# Mutating a minibinder against an SH3b domain-containing protein

Our target is the SH3b domain-containing protein from Chryseobacterium soli.

Target sequence: MKNKFISTILALFSGFTFGQFAVIADKDGYTNVRENGKKDSKIISKLQNGQLIYCFEAPESNWTSIDYKDTKLNGYIYKDRYVFITDFSKIPLLLKNQNSARFGKGNIKISITQKTFDETKHRLTYISENILKSIDGKKYWGNDGGMPKTEYQSIEIKIDGKSIVLPASALQNLYEPNLDYSGVNYDVKTSSLYIQSSNGDGAGGYEVIWKIENGVYKERFITYGF

Starting binder: DDELERILEWIEDFGEFLEEWYRANPEFRDIAREYQRLKEEFFSERERMSREEIFRRLRELRRIKIEFHRRRREEDEEED

In silico complex, binder last:
């Protein structure tokens, strides 16, 4: 009896996922975004196959609430017009230490490295005595108004022996990486590599994903996971 | 399991951050008050909520967080 009761409670919260990254995948090559989660709602945008979105779980609806365009926009798309990134082939974690995580499978190798934040190398603007307004003239991600402790140093990608170089902008303004919550997936059909991470803590929490397609860096998408 | 615990901590932490923020920026008081209200309702009622209701309440809290950052950023044209 008591074990049955405990199992019932665990089942209610088991596998809890607030939202997930996905890509548009529709047989027509695109899908409409609606203002509200119903068929006759106003079409407010159109998303092409391969575009990144952040999807929220909606157990009893055929319409999925999404964020798109780097979280600037939201709307609804019909269920099954997308594929979750985690449904693509996983590139497993091989080795992790305090400041680095290495992923690899076959011809694909990824190394993610973080470093201590050095405030002397950044321009800081404050809104109040202890609350940062911006770092380097940009919105910061990861710290909750306080001084960051860590930032990305590098993400090194090698596919078929060829190194793929990310621009500095791919890593800028991202603080408090969580190497324990980083993951890598690969879609063979489009030769697309996805690197994602759930970063930060508390008020600074954020989700980030990088897309590399056919050996070319395409974009970074950042959103608020919760 | 771990994700839910992190989210619960983030809800409380963002509430504290908003309190500090609006003391320096009074125009954010309405956002801070609405967030605090929804947070208090969520924690007082969550043990009686279905899984679907929990997701809906979390999305409501998150939308206020997004609105805060959108108002804070006011990019795309002017800053003043």
């Amino acid at each position: 009896m008591k074990n049955k009761f405990i199992s019932t409670i665990l089942a209610l919260f088991s596998g809890f996922t607030f939202g997930q990254f996905a890509v548009i995948a529709d047989k027509d090559g695109y899908t409409n975004v609606r203002e509200n989660g119903k068929k006759d709602s106003k079409i407010i945008s159109k998303l092409q196959n391969g575009q990144l979105i952040y999807c929220f779980e909606a157990p009893e609806s055929n319409w999925t609430s999404i964020d798109y365009k780097d979280t600037k926009l939201n709307g609804y798309i019909y269920k099954d017009r997308y594929v979750f990134i985690t449904d693509f082939s996983k590139i497993p974690l091989l080795l992790k230490n305090q400041n680095s995580a290495r992923f690899g499978k076959g011809n694909i190798k990824i190394s993610i490295t973080q470093k201590t934040f050095d405030e002397t190398k950044h321009r800081l603007t404050y809104i109040s005595e202890n609350i940062l307004k911006s770092i380097d003239g940009k919105k910061y991600w990861g710290n909750d108004g306080g001084m960051p402790k860590t930032e990305y140093q590098s993400i090194e990608i090698k596919i078929d022996g060829k190194s793929i170089v990310l621009p500095a902008s791919a890593l800028q303004n991202l603080y408090e990486p969580n190497l324990d919550y980083s993951g890598v997936n690969y879609d063979v059909k489009t030769s697309s590599l996805y690197i994602q991470s759930s970063n930060g803590d508390g008020a600074g929490g954020y989700e980030v994903i990088w897309k590399i397609e056919n050996g070319v860096y395409k974009e970074r998408f950042i959103t608020y996971g919760f | 399991d771990d994700e839910l615990e992190r989210i619960l901590e983030w809800i409380e932490d963002f509430g504290e951050f908003l309190e500090e923020w609006y003391r320096a920026n009074p125009e954010f008081r309405d956002i801070a008050r609405e967030y605090q209200r929804l947070k208090e309702e969520f924690f007082s009622e969550r043990e009686r909520m279905s899984r679907e209701e929990i997701f809906r309440r979390l999305r409501e809290l998150r939308r206020i967080k997004i609105e805060f950052h959108r108002r804070r950023r006011e990019e795309d044209e002017e800053e003043d």

Every structure and binding effect we discuss is computed, and none has been measured.

## R62I

Scoring R62I suggests far poorer binding to the target. The binder's Arg62, on helix 3, forms a salt bridge with the target's Asp67, hydrogen-bonds to Thr223 and the Tyr224 backbone, and lies against aromatic rings including Phe56 and Phe226. Isoleucine offers neither the charge nor the reach, which probably explains why this mutant cannot be placed reliably. The starting design remains the incumbent, our best so far.

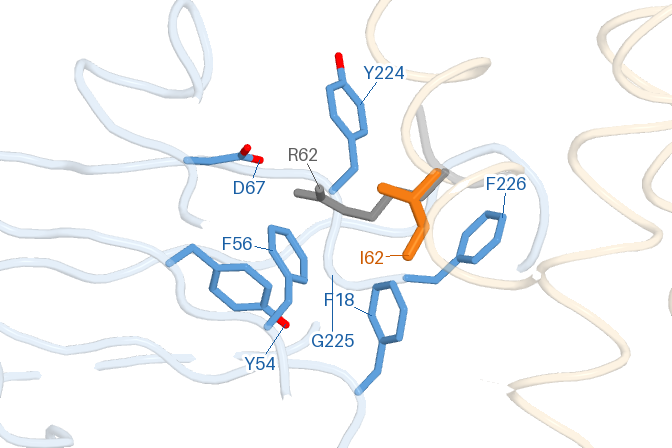
R62I laid onto the earlier pose, with the old side chain gray, the new one orange, and target residues including Phe56, Asp67 and Tyr224 blue. In every panel, a dashed line is a polar contact in that particular model; the text follows the consensus of the predictions, so the two can differ.

## D1S+I54E

Predicted affinity for the D1S+I54E mutant goes up. Binder position 1 goes from grazing the target's Phe13 to making no lasting contact. On helix 3, Ile54 rests against that same ring, whereas Glu54 only brushes it and Leu12.

Elsewhere, the binder's Trp10 gains a hydrogen bond to the target's Asp201, while its Glu3 and Arg6 lose contacts. The benefit may be indirect, and we cannot assign it to either mutation. Both carry forward.

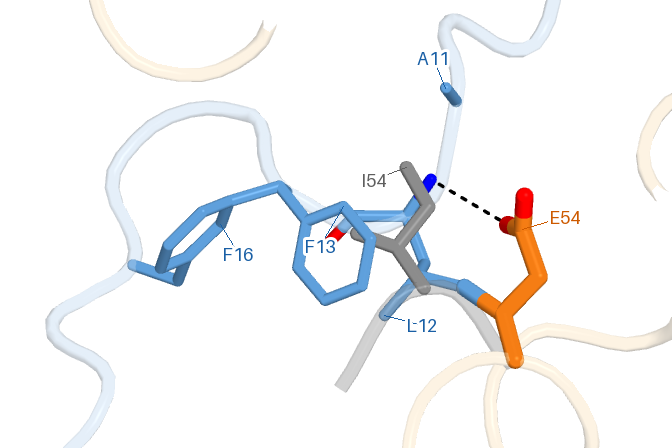
I54E beside the target's Leu12, Phe13 and Phe16.

## F17Y+Y35I

Here's the takeaway for F17Y+Y35I: predicted binding deteriorates sharply. The binder's Phe17, on helix 1, sits against the target's Asp144 and Ala203, while Tyr35, on helix 2, has no regular partner on the target. The mutant yields no trustworthy pose. An added hydroxyl might fit poorly at 17, or isoleucine might disturb the binder's fold. We keep neither.

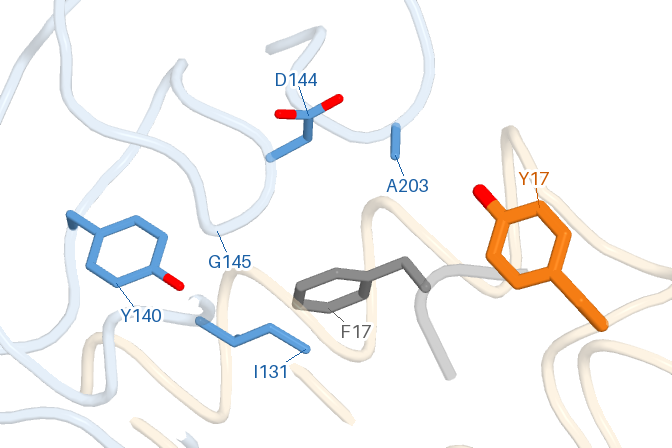
F17Y laid onto the earlier pose, near the target's Asp144 and Ala203.

## E20I+R62M

Scoring E20I+R62M suggests much weaker binding. The binder's Glu20, on helix 1, touches the target's Ile131, a plausible partner for isoleucine. Methionine at 62 is long and flexible, but cannot replace arginine's salt bridge to the target's Asp67. No dependable pose emerges. Given R62I, we suspect position 62, though this pair cannot separate the effects. The incumbent stays.

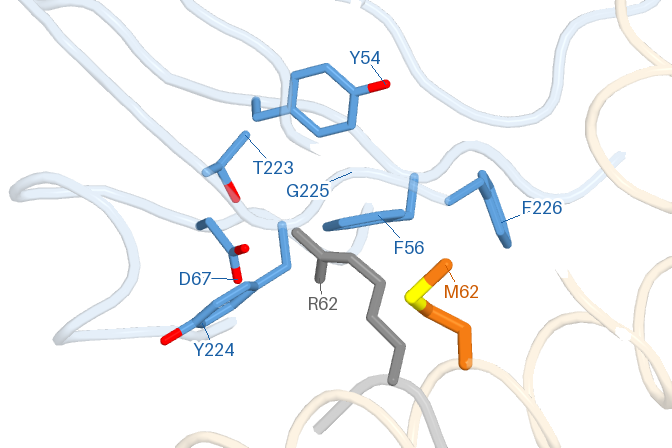
R62M among the target's Phe56, Asp67, Thr223 and Tyr224.

## R59K

Predicted affinity for the R59K mutant rises. The binder's Arg59, on helix 3, lies against the target's Phe56 and hydrogen-bonds to Ser65 and Tyr76. Lysine keeps the Phe56 and Ser65 contacts, drops the Tyr76 bond in this model, and reaches Phe226.

The binder's Phe55, a helical turn away, also picks up the target's Pro59 and Phe226. Lysine's slimmer tip may let this patch close more snugly while preserving the positive charge. This mutant becomes the incumbent.

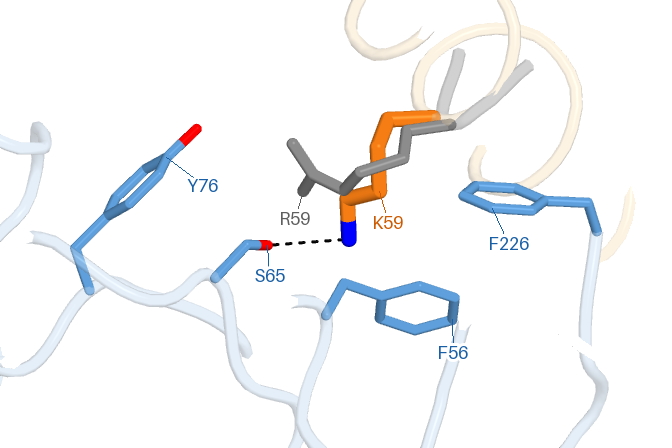
R59K with the target's Phe56, Ser65, Tyr76 and Phe226.

## R51I+D76F

Here's the takeaway for R51I+D76F: modelled binding improves. These mutations sit at opposite ends of the binder's helix 3. Ile51 touches the target's Pro59, just as arginine does. Asp76 contacts the target's Lys138 and hydrogen-bonds to the Lys139 backbone; Phe76 gives up that bond but spreads across Lys133, Ser134, Gly137, Lys138 and Lys139.

Why put a ring among lysines? Their long hydrocarbon stems can make a good nonpolar surface. That is a plausible source of the gain, although Ile51 may contribute too. We carry both forward.

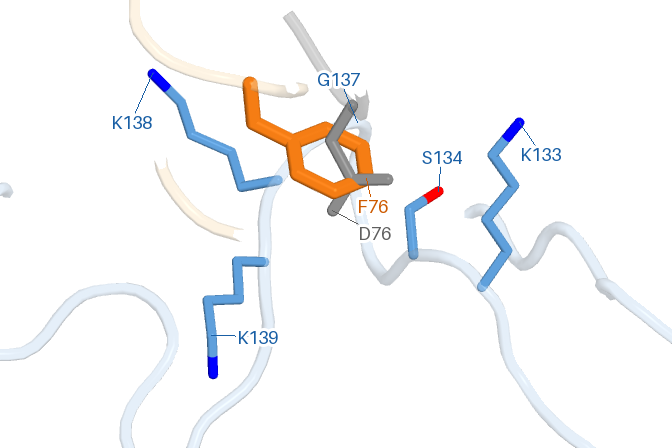
D76F beside the target's Lys133, Ser134, Gly137, Lys138 and Lys139.

## F55K+K59L

Scoring F55K+K59L suggests a large loss of binding. The binder's Phe55 covers the target's Phe56 through Pro59, along with Phe226. Lys55 instead touches Phe18 and hydrogen-bonds to the backbone at Thr17 and Glu57.

The binder's Lys59, which in the incumbent bonds to the target's Ser65 and Tyr76, becomes a leucine that can only lean on Phe18 and Phe56. The whole pose shifts. Swapping the nonpolar and charged roles apparently mismatches this surface, and we keep the incumbent.

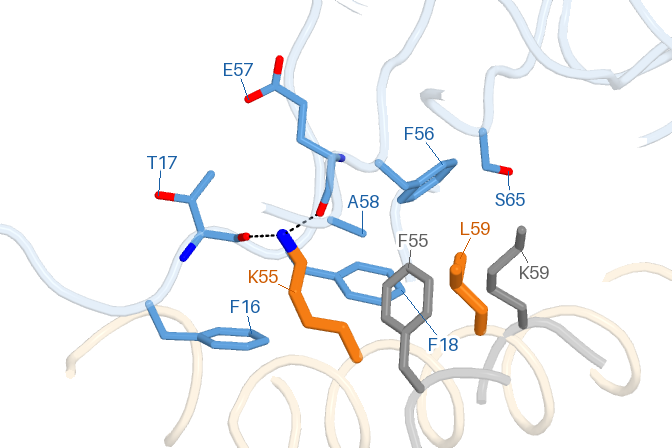
F55K+K59L near the target's Thr17, Phe18, Phe56, Glu57 and Ser65.

## F17Y+R70T

Predicted affinity for the F17Y+R70T mutant falls steeply. The binder's Tyr17 retains phenylalanine's contacts with the target's Asp144 and Ala203, and position 70, on helix 3, makes no lasting contact before or after. Yet the binder moves, and its Trp10 loses the bond to the target's Asp201.

The local contacts do not explain the drop. F17Y has now appeared in two poor mutants, which makes it suspect, but never alone. Neither mutation is kept.

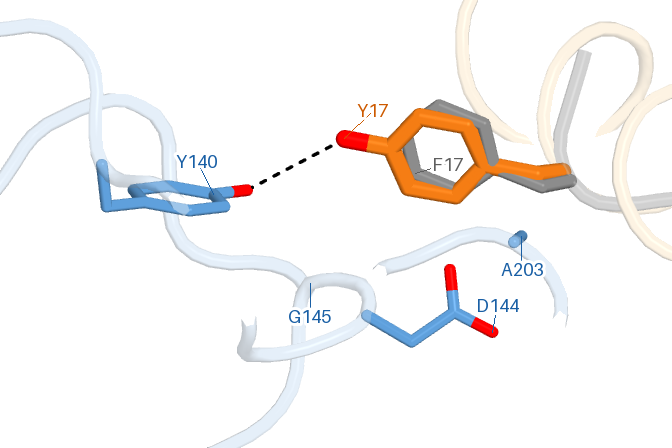
F17Y beside the target's Tyr140, Asp144, Gly145 and Ala203.

## E52M+E78N

Here's the takeaway for E52M+E78N: predicted binding holds roughly steady. On helix 3, the binder's Glu52 sits near a like charge, the target's Glu60. Methionine removes that pairing and touches Ala58 and Pro59. Position 78, in the binder's tail, stays clear of the target. The chemistry looks sensible, but water may already screen the repulsion. The incumbent stands.

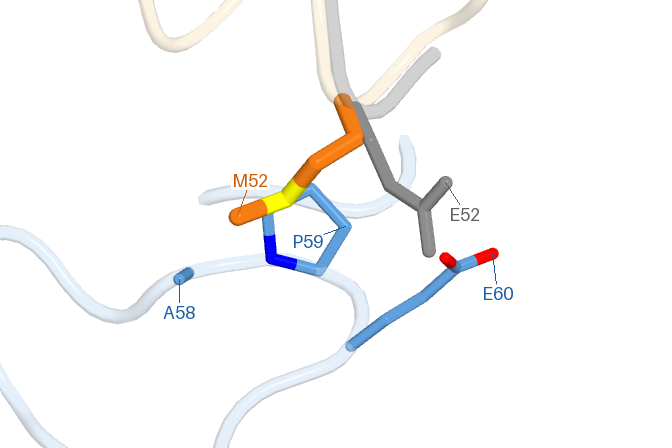
E52M next to the target's Ala58, Pro59 and Glu60.

## R73D

Scoring R73D suggests poorer binding. The binder's Arg73, on helix 3, forms a salt bridge with the target's Asp70, bonds to its backbone, and rests on Lys139 and Trp141. Aspartate makes a new salt bridge with Lys139 but loses Asp70 and Trp141. One salt bridge apparently cannot replace everything the longer side chain does, so we keep arginine.

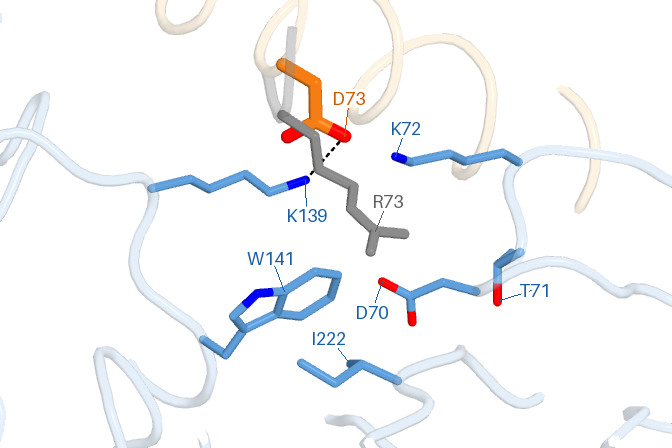
R73D among the target's Asp70, Lys139 and Trp141.

## A24E+R62L

Predicted affinity for the A24E+R62L mutant drops a long way. The binder's Ala24, on helix 1, touches the target's Ile127, an unpromising neighbor for glutamate's charge. Leucine at 62 cannot supply arginine's bonds to the target's Asp67, Thr223 and Tyr224. Either could matter, and there is no reliable pose to inspect. The incumbent is unchanged.

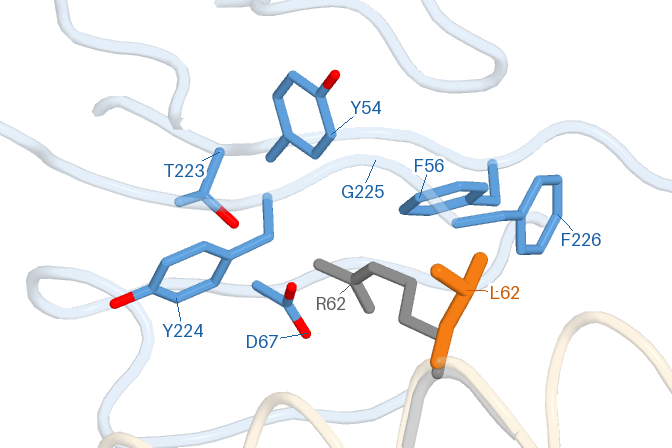
R62L laid onto the earlier pose, near the target's Asp67, Thr223 and Tyr224.

## R62T

Here's the takeaway for R62T: expected binding deteriorates badly. Threonine can hydrogen-bond, but it is uncharged and probably too short to reach the target's Asp67 or cover Phe56 and Phe226. Again the binder has no convincing placement. Polarity alone seems insufficient, and Arg62 stays.

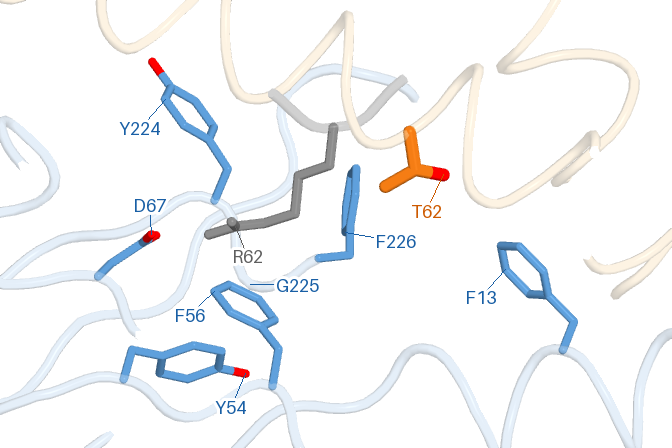
R62T with the target's Phe56, Asp67, Tyr224 and Phe226.

## K59R

Scoring K59R suggests weaker binding. Restoring the binder's original arginine trades lysine's contacts with the target's Ser65, Tyr76 and Phe226 for contact with Phe56. Nearby, the binder's Ile51 and Phe55 also lose some packing. We have now tested this exchange in both directions, and both favor lysine, which we retain.

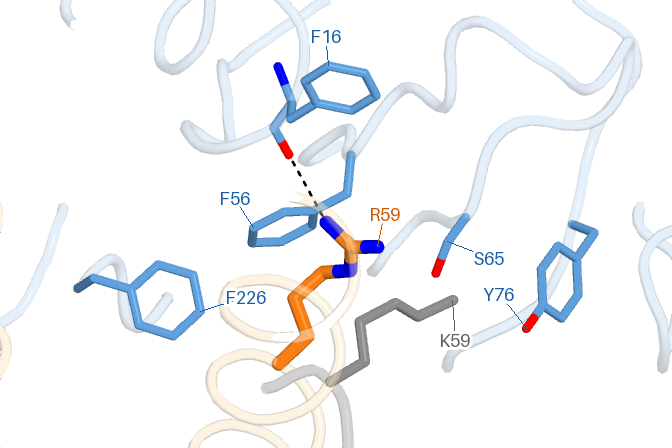
K59R near the target's Phe56, Ser65, Tyr76 and Phe226.

## D13A

Predicted affinity for the D13A mutant stays about the same. The binder's Asp13, on helix 1, only skims the target's Gly202 and Ala203, while alanine settles against Gly202. The acid seems to contribute little, and the small new contact brings no clear gain. The incumbent holds.

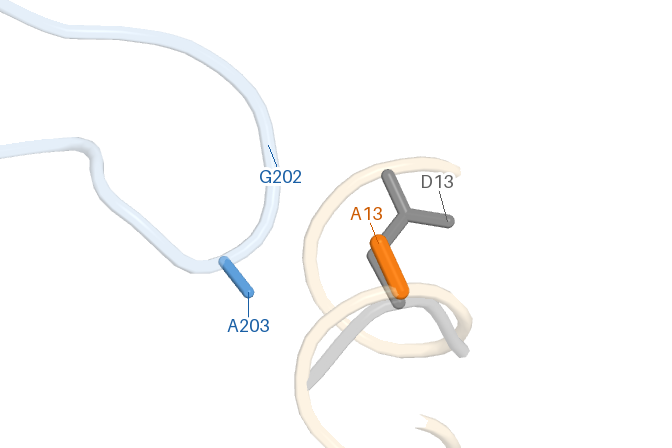
D13A beside the target's Gly202 and Ala203.

## E54V+R62L

Here's the takeaway for E54V+R62L: computed binding deteriorates greatly. The binder's Glu54 has no persistent target contact to lose, whereas leucine at 62 again removes the salt bridge to the target's Asp67. The pose is unresolved. Losing arginine is the likelier cause, though valine is not tested alone. We keep neither mutation.

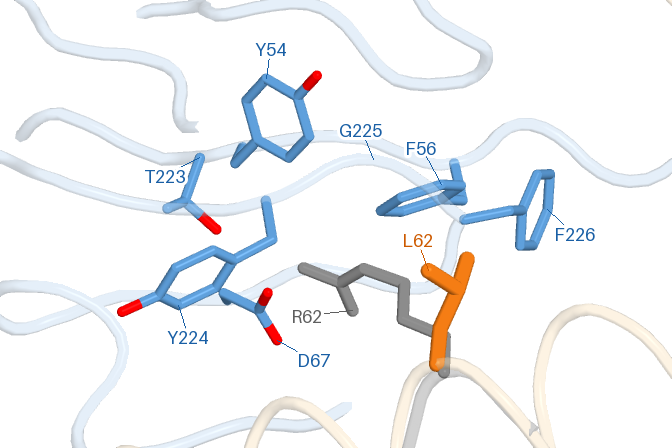
R62L laid onto the earlier pose, among the target's Phe56, Asp67 and Phe226.

## The resulting design

The best design carries D1S+R51I+I54E+R59K+D76F. It is predicted to bind far better than the starting design, with a confidently modelled interface.

Final sequence: SDELERILEWIEDFGEFLEEWYRANPEFRDIAREYQRLKEEFFSERERMSIEEEFRRLKELRRIKIEFHRRRREEFEEED

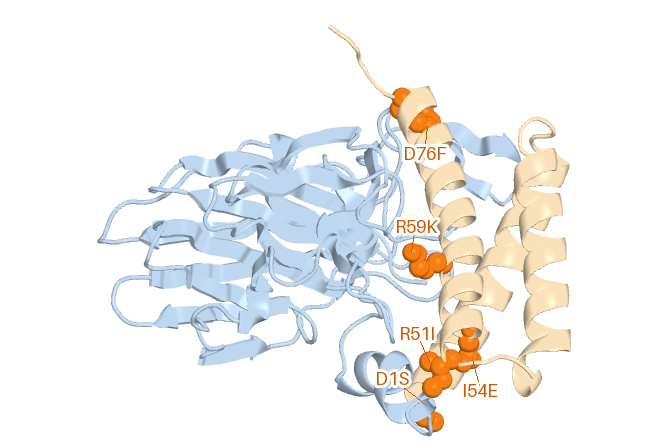
The whole final complex, with the target pale blue, the binder pale orange, and side chains that differ from the start as orange spheres.

## What this target wants

The predictions favor a binder anchored by helix 3. Above all, they favor arginine at 62, long enough to lie along the target's aromatic rings and pair with its Asp67. They prefer lysine to arginine at 59, beside the target's Ser65 and Tyr76, and arginine to aspartate at 73, facing its Asp70.

With less certainty, because the evidence comes from paired mutations, they favor phenylalanine at 55 over the target's Phe56 to Pro59, phenylalanine at 76 against its lysine stems, isoleucine at 51 and glutamate at 54. On helix 1, the modelled interface uses aromatic side chains: Trp10 at the target's Asp201, Phe14 and Phe17 at Ala203, and Trp21 at Ile127 and Ile131.

The predictions argue against uncharged replacements at 62, reversing the charge at 73, and swapping the characters of 55 and 59, and they counsel caution with tyrosine at 17. Removing the peripheral acids at 13 and 52 brings no clear predicted benefit.